# Point mutants of a nanobody designed against ribosomal protein bL21

The target is bL21, a protein of the large ribosomal subunit, here from Pseudomonadota. The site addressed by the binder consists mostly of β-strands and mixes hydrophobic side chains with acidic and basic ones.

Target sequence: MFAVIETGGKQYRVHQDGVYKVEKLAGNIGDKVSFDQVLMLGGAENVTTVGAPFIKDASVEVEIVEQMKDKKVIVFKKQRRQHYRRKKGHRQQVTLVKVTNIHNK

Starting design, a 122-residue nanobody (VHH): EVQLVESGGGVVQPGGSLRLSCAASGFAVGNYVMYWYRQAAGIERELIASIFLGGTTNYADSVKGRFTISRDNSENTMYLQMNSLRAEDTGLYYCVKVEVIESPGDEDNNVWGQGTLVTVSS

Backbone model:
């Protein structure tokens, strides 16, 4: 069974036990978080349910397993006509979550 | 080529202990999320232990307090120490290299070992 959830302006296709890097969520490692913006449920008993826009009473429970900054995003800035390029690192705040349960009602 | 080879399974009396090993090749175990699953006959496989990039561990309630996941980066090997074994712990035990999904639309490319059999018999 899978679900499509929306969080942090992005859509994730998630499965039980899957690990996902999402936009930062408030909370500590070990905390349970429930996503109730479920766009789609599928794969269970060959049934696919699509929300309009969200499926009522559907949710995905996750556990926070890490709070981190992501890899640096390299922004190229061309400084004059030299070969040197100045790079500015920017690290997004992200949360690593494990899907613990998918509720389809 | 990425490969995982489990070992250490066998027959043990209830209350006994076993240590499972998962030898990895083609990648460094310290750089990936790693899981232990078990599968008893006629039952869906169960995630029983996890170790994450920062060293955080998770356990299923059914094994919490009895099983310990660990890894030895110098031997490139993950372990599962199983204590106070019960008949319901009987099954095939798999180690898994877990893909962390970083972008919407990415597919997981988890890699599974072949499994090692644990039999807890009275």

Numbering is sequential along each chain and follows no antibody scheme. All structures are predicted, and the binding outcomes are computed from their interfaces rather than measured.

In the starting model, the binder's CDR3 loop runs along target Val19 to Lys21, CDR2 lies by target Glu63 and Val65, and CDR1 and framework residues surround target Asp17. Each mutant is made from and compared with the current lead, initially the starting design.

## Glu102 to Tyr

Once Glu102 is changed to Tyr, the predicted interaction with the target is severely undermined. This CDR3 glutamate lies against target Lys21 and forms salt bridges with it and Lys71, although the like-charged Asp70 is nearby. The mutant cannot be placed reliably on the target. A rigid, bulky ring may suit this charged patch less well than a flexible polar chain, and Glu102 stays.

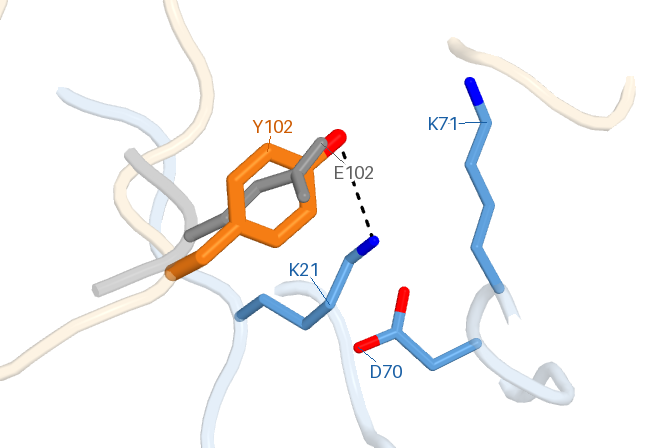
Glu102 to Tyr beside target Lys21, Asp70 and Lys71, with the old side chain in gray, the new one in orange and target residues in blue. These views use one predicted model apiece and draw its polar contacts as dashes; the discussion ignores those that don't recur across predictions.

## Ile101 to Pro

Following mutation of Ile101 to Pro, the target is expected to be bound far worse than by the current lead. Ile101, in CDR3, hydrogen-bonds through its backbone to the backbone of target Val19 and Lys21 and rests against Tyr20. The mutant has no dependable docked structure. Proline lacks an amide hydrogen and restricts the backbone, so it probably disrupts this strand-like pairing. The mutation is dropped.

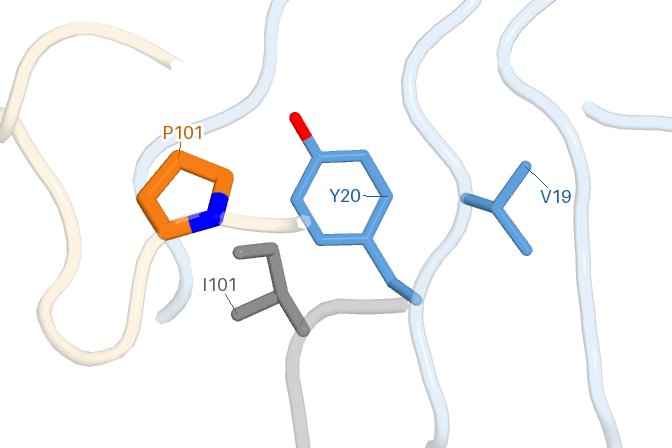
Ile101 to Pro, overlaid on the earlier design's pose, with target Val19 and Tyr20.

## Val33 to Thr

In this model, Val33 to Thr appears to leave the binder much worse at binding the target. Val33, in CDR1, only grazes target Val19, yet the mutant's placement becomes uncertain. Threonine keeps valine's shape but swaps a methyl for a hydroxyl, which may be costly in nonpolar surroundings. So marginal a contact does not explain the size of the loss. Val33 is retained.

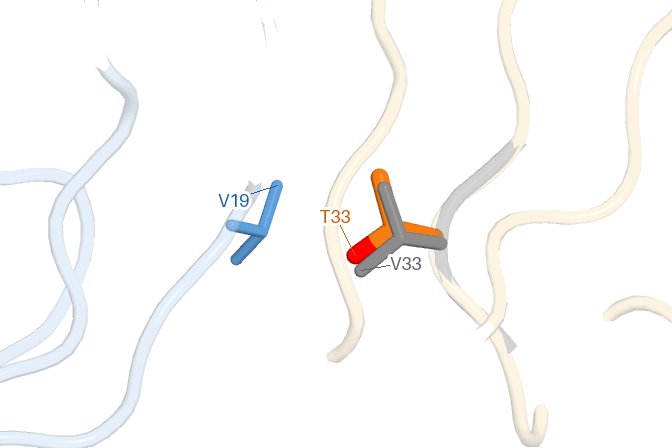
Val33 to Thr, superimposed on the earlier design's pose, with target Val19.

## Ile101 to Trp

It seems from the prediction that the Ile101 to Trp mutant binds less strongly than the current lead. The loss is smaller than with proline, although again no reliable binding mode emerges. Tryptophan keeps the amide needed for backbone pairing along target Val19 to Lys21, but its indole may fit poorly beside Tyr20. Both substitutions suggest a preference for a compact, strand-favoring residue, and Ile101 remains.

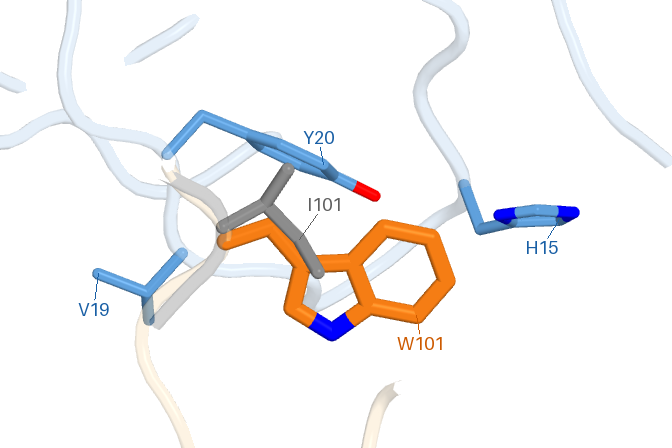
Ile101 to Trp with target His15, Val19 and Tyr20.

## Asn58 to Leu

If Asn58 to Leu is introduced, the computed verdict for binding is improvement. This CDR2 asparagine hydrogen-bonds to target Glu63 and Lys98, whereas leucine simply leans against Glu63. Exposed hydrogen bonds compete with water and often contribute little, so nonpolar contact with the glutamate's aliphatic stem may be worth more. The mutant becomes the current lead.

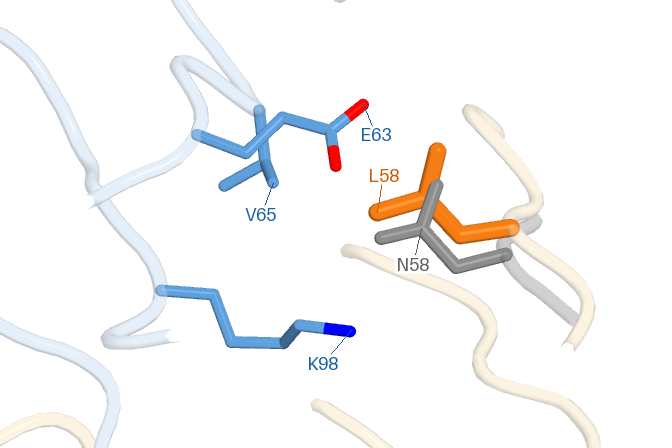
Asn58 to Leu with target Glu63, Val65 and Lys98.

## Gly54 to Leu

Once Gly54 is replaced by Leu, the modelled interaction is strengthened. The backbone hydrogen bond from this CDR2 position to target Glu66 persists, and the new side chain covers Glu66 and Met68. Binder Phe52 gains contact with target Glu66 and Leu96, and the backbone of binder Leu53 now bonds to the same glutamate. Meanwhile, binder Thr56 and Pro104 lose contact with target Ile29 and Tyr12, respectively. The leucine plausibly helps seat the whole loop around target Glu66, and it is carried forward with Leu58.

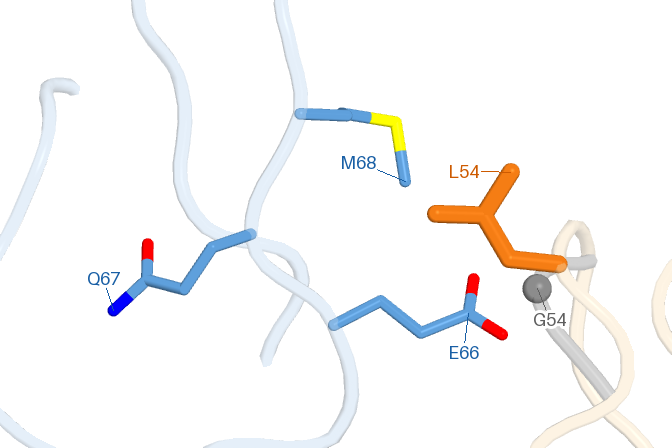
Gly54 to Leu with target Glu66, Gln67 and Met68.

## Glu99 to Thr

Following mutation of Glu99 to Thr, the target is predicted to be bound about as well as by the current lead. Either residue at this CDR3 position only brushes target Val19, which may be why removing the charge and shortening the chain matter so little. The lead keeps Glu99.

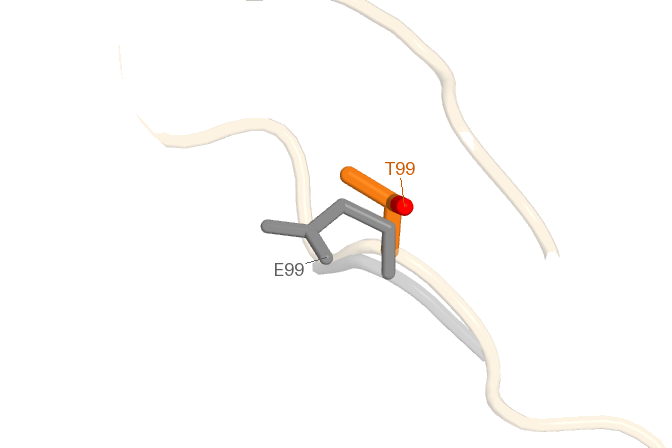
Glu99 to Thr, with no target residue close enough to be drawn.

## Pro104 to Ile

In this model, Pro104 to Ile appears to make the binder better at binding the target. In the current lead, this CDR3 proline touches target Gln11. Isoleucine keeps that contact, reaches target Tyr12 and adds a backbone-to-backbone hydrogen bond with Gln11. Replacing proline frees an amide hydrogen, and a β-branched residue favors an extended chain, so both pairing and packing probably contribute. Ile104 joins the lead.

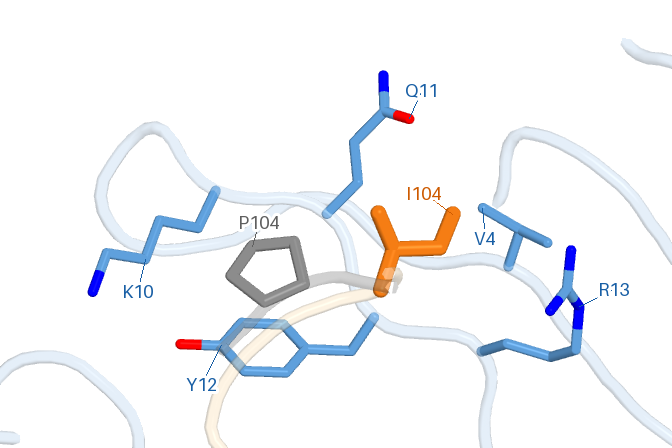
Pro104 to Ile with target Val4, Lys10, Gln11, Tyr12 and Arg13.

## Glu99 to Thr, revisited

With Ile104 present, the Glu99 to Thr mutant seems, by computation, to bind about as strongly as the current lead. Both side chains again make only glancing contact with target Val19. The change further along CDR3 apparently gives this position no new role, and Glu99 stays.

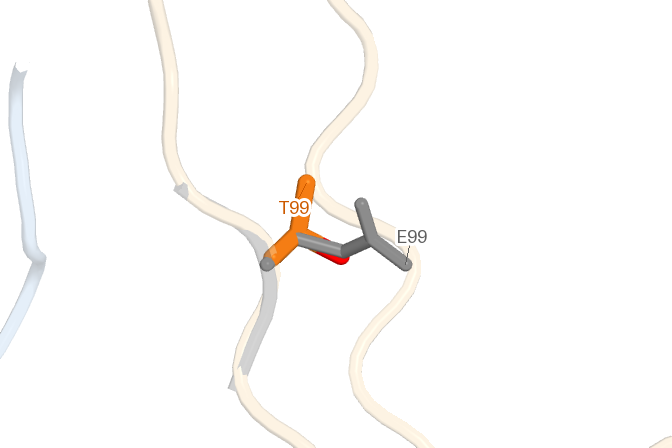
Glu99 to Thr in close-up, with no target residue near enough to show.

## Phe52 to Gln

If Phe52 to Gln is introduced, the predicted result is a large impairment of binding. The CDR2 phenylalanine sits against target Val65, Glu66 and Leu96, and without it the model settles on no trustworthy arrangement. A flexible polar amide probably cannot replace a broad ring on this largely nonpolar surface. The mutation is not kept.

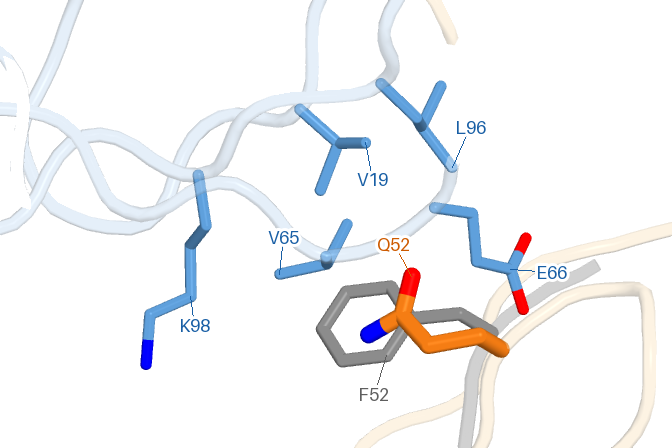
Phe52 to Gln, overlaid on the earlier design's pose, with target Val19, Val65, Glu66, Leu96 and Lys98.

## Glu102 to Lys

Once Glu102 is changed to Lys, the computed interaction is preserved at about the level of the current lead. Here the glutamate forms a salt bridge with target Lys21 but lies close to the acidic Asp70. Lysine loses the bridge and has Lys21 as its like-charged neighbor instead, while still lying against it. Given the tyrosine result, albeit on an earlier lead, a long, flexible polar chain may matter more than the sign of its charge. Glu102 is retained.

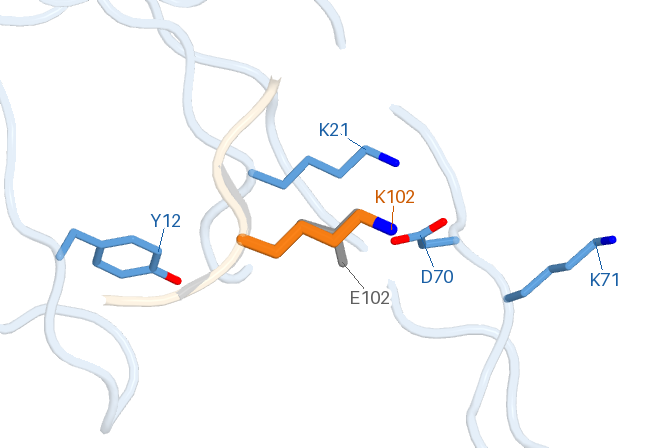
Glu102 to Lys with target Tyr12, Lys21, Asp70 and Lys71.

## Thr56 to Asn

Following mutation of Thr56 to Asn, the target is expected to be bound about as well as by the current lead. Both CDR2 residues hydrogen-bond to the backbone of target Val65 and touch Glu66. Asparagine loses threonine's hydrogen bonds to Glu66, and binder Phe52 loses contact with target Leu96. The loop's other bonds to that glutamate may cushion these losses. The lead is unchanged.

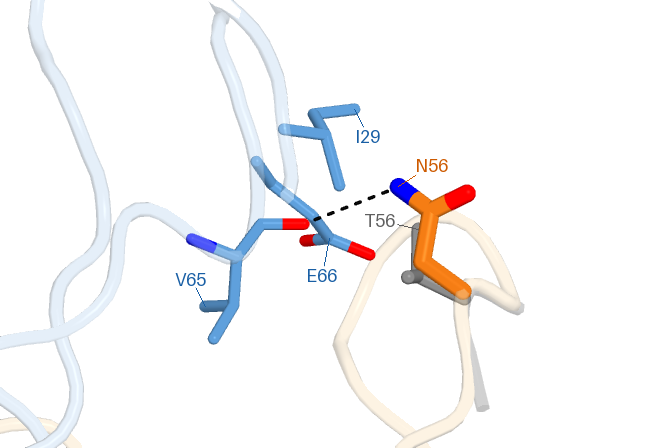
Thr56 to Asn with target Ile29, Val65 and Glu66.

## Phe52 to Tyr

In this model, Phe52 to Tyr appears to leave the binder no better or worse at binding the target. Tyrosine covers target Val65, Glu66 and Leu96 as phenylalanine does, and binder Leu58 gains contact with target Val65. In light of the glutamine mutant, the ring seems to be the useful feature, with the hydroxyl merely tolerated. Phe52 stays.

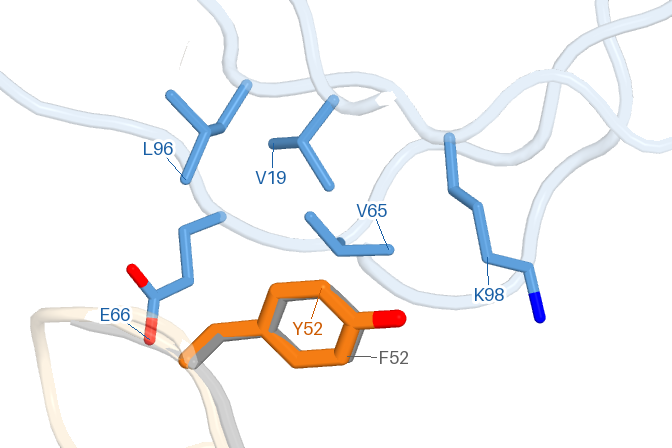
Phe52 to Tyr with target Val19, Val65, Glu66, Leu96 and Lys98.

## Leu53 to Tyr

It seems from the model that the Leu53 to Tyr mutant binds less strongly than the current lead. Either residue at this CDR2 position bonds through its backbone to target Glu66 and contacts Met68 and Leu96. Elsewhere, however, binder Val33 and Val100 lose their packing against target Val19 and Leu96, respectively. The larger ring may hold the neighboring loops away from the surface. Leu53 is kept.

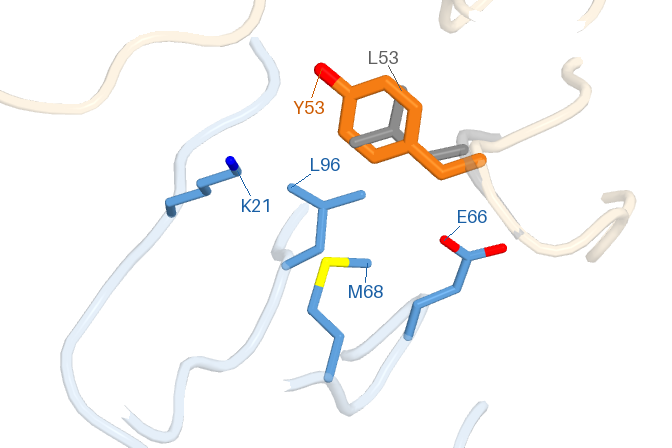
Leu53 to Tyr with target Lys21, Glu66, Met68 and Leu96.

## Phe52 to Trp

If Phe52 to Trp is introduced, the computed verdict for binding is essentially no change. The indole keeps phenylalanine's contacts and extends to target Val19, Val97 and Lys98. Binder Tyr35 now touches target Val19, and binder Thr56 and Leu58 touch target Val65, but the threonine's hydrogen bond to that valine's backbone disappears. Gains and losses may cancel, so broader contact need not mean tighter predicted binding. The lead retains Phe52.

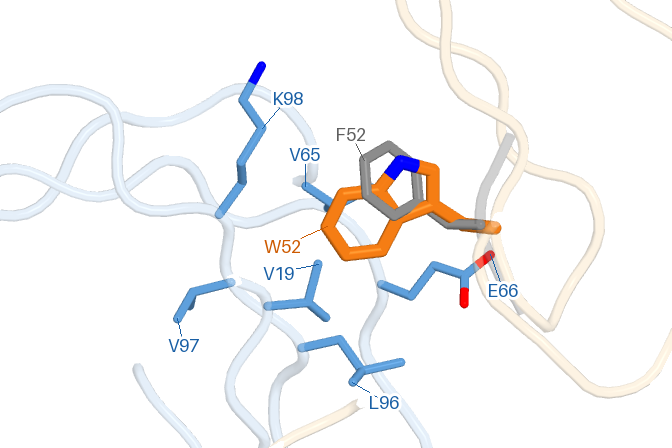
Phe52 to Trp with target Val19, Val65, Glu66, Leu96, Val97 and Lys98.

## Val100 to Pro

Once Val100 is replaced by Pro, the predicted interaction is undermined. Proline keeps valine's contacts with target Val19, Lys21 and Leu96, and binder Glu102 even gains a salt bridge with target Lys71, so the contacts do not explain the loss. Proline may strain the CDR3 backbone next to the pairing made by binder Ile101. The mutation is set aside.

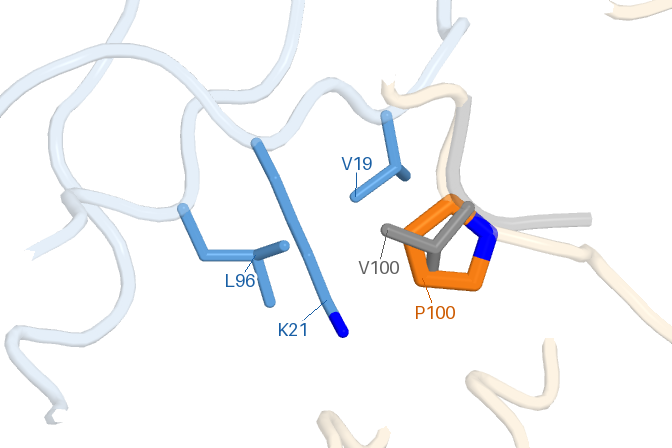
Val100 to Pro with target Val19, Lys21 and Leu96.

## The final design

The best design overall carries Asn58 to Leu, Gly54 to Leu and Pro104 to Ile. It is predicted to bind far better than the starting design, and its interface is modelled with confidence.

Final sequence: EVQLVESGGGVVQPGGSLRLSCAASGFAVGNYVMYWYRQAAGIERELIASIFLLGTTLYADSVKGRFTISRDNSENTMYLQMNSLRAEDTGLYYCVKVEVIESIGDEDNNVWGQGTLVTVSS

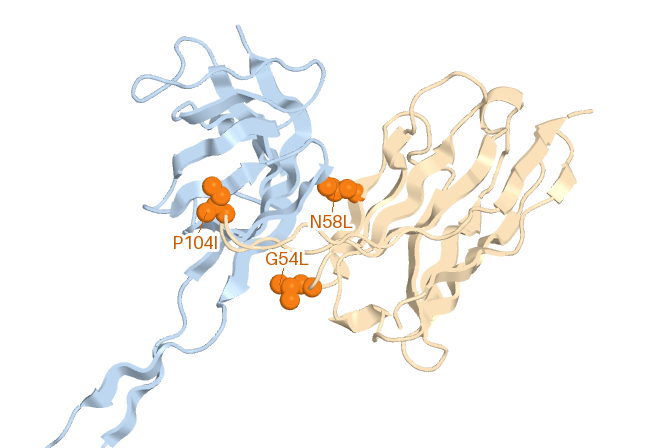
The whole final complex, with the target in pale blue, the binder in pale orange and side chains that differ from the start as orange spheres.

## What this target wants from a binder

The predictions favor a CDR3 that pairs with the target's backbone through β-branched hydrophobic residues. Binder Ile101 pairs with target Val19 and Lys21, binder Val100 packs alongside, and binder Ile104 pairs with target Gln11. Binder position 102 accepts a long, flexible side chain of either charge, and position 99 takes Glu or Thr equally.

In CDR2, they favor an aromatic ring at position 52, over target Val65 and Leu96, and leucines at 53, 54 and 58. The backbone of binder residues 53 to 56 hydrogen-bonds to target Glu66, and Thr or Asn serves at 56. Binder Tyr35, Tyr37 and Leu47 contact target Asp17, but their contribution is untested.

The models argue against proline at binder positions 100, 101 and 104, and against bulky aromatics at 53, 101 and 102. They also disfavor polar Gln in place of the ring at 52, and Thr in place of the nonpolar Val33.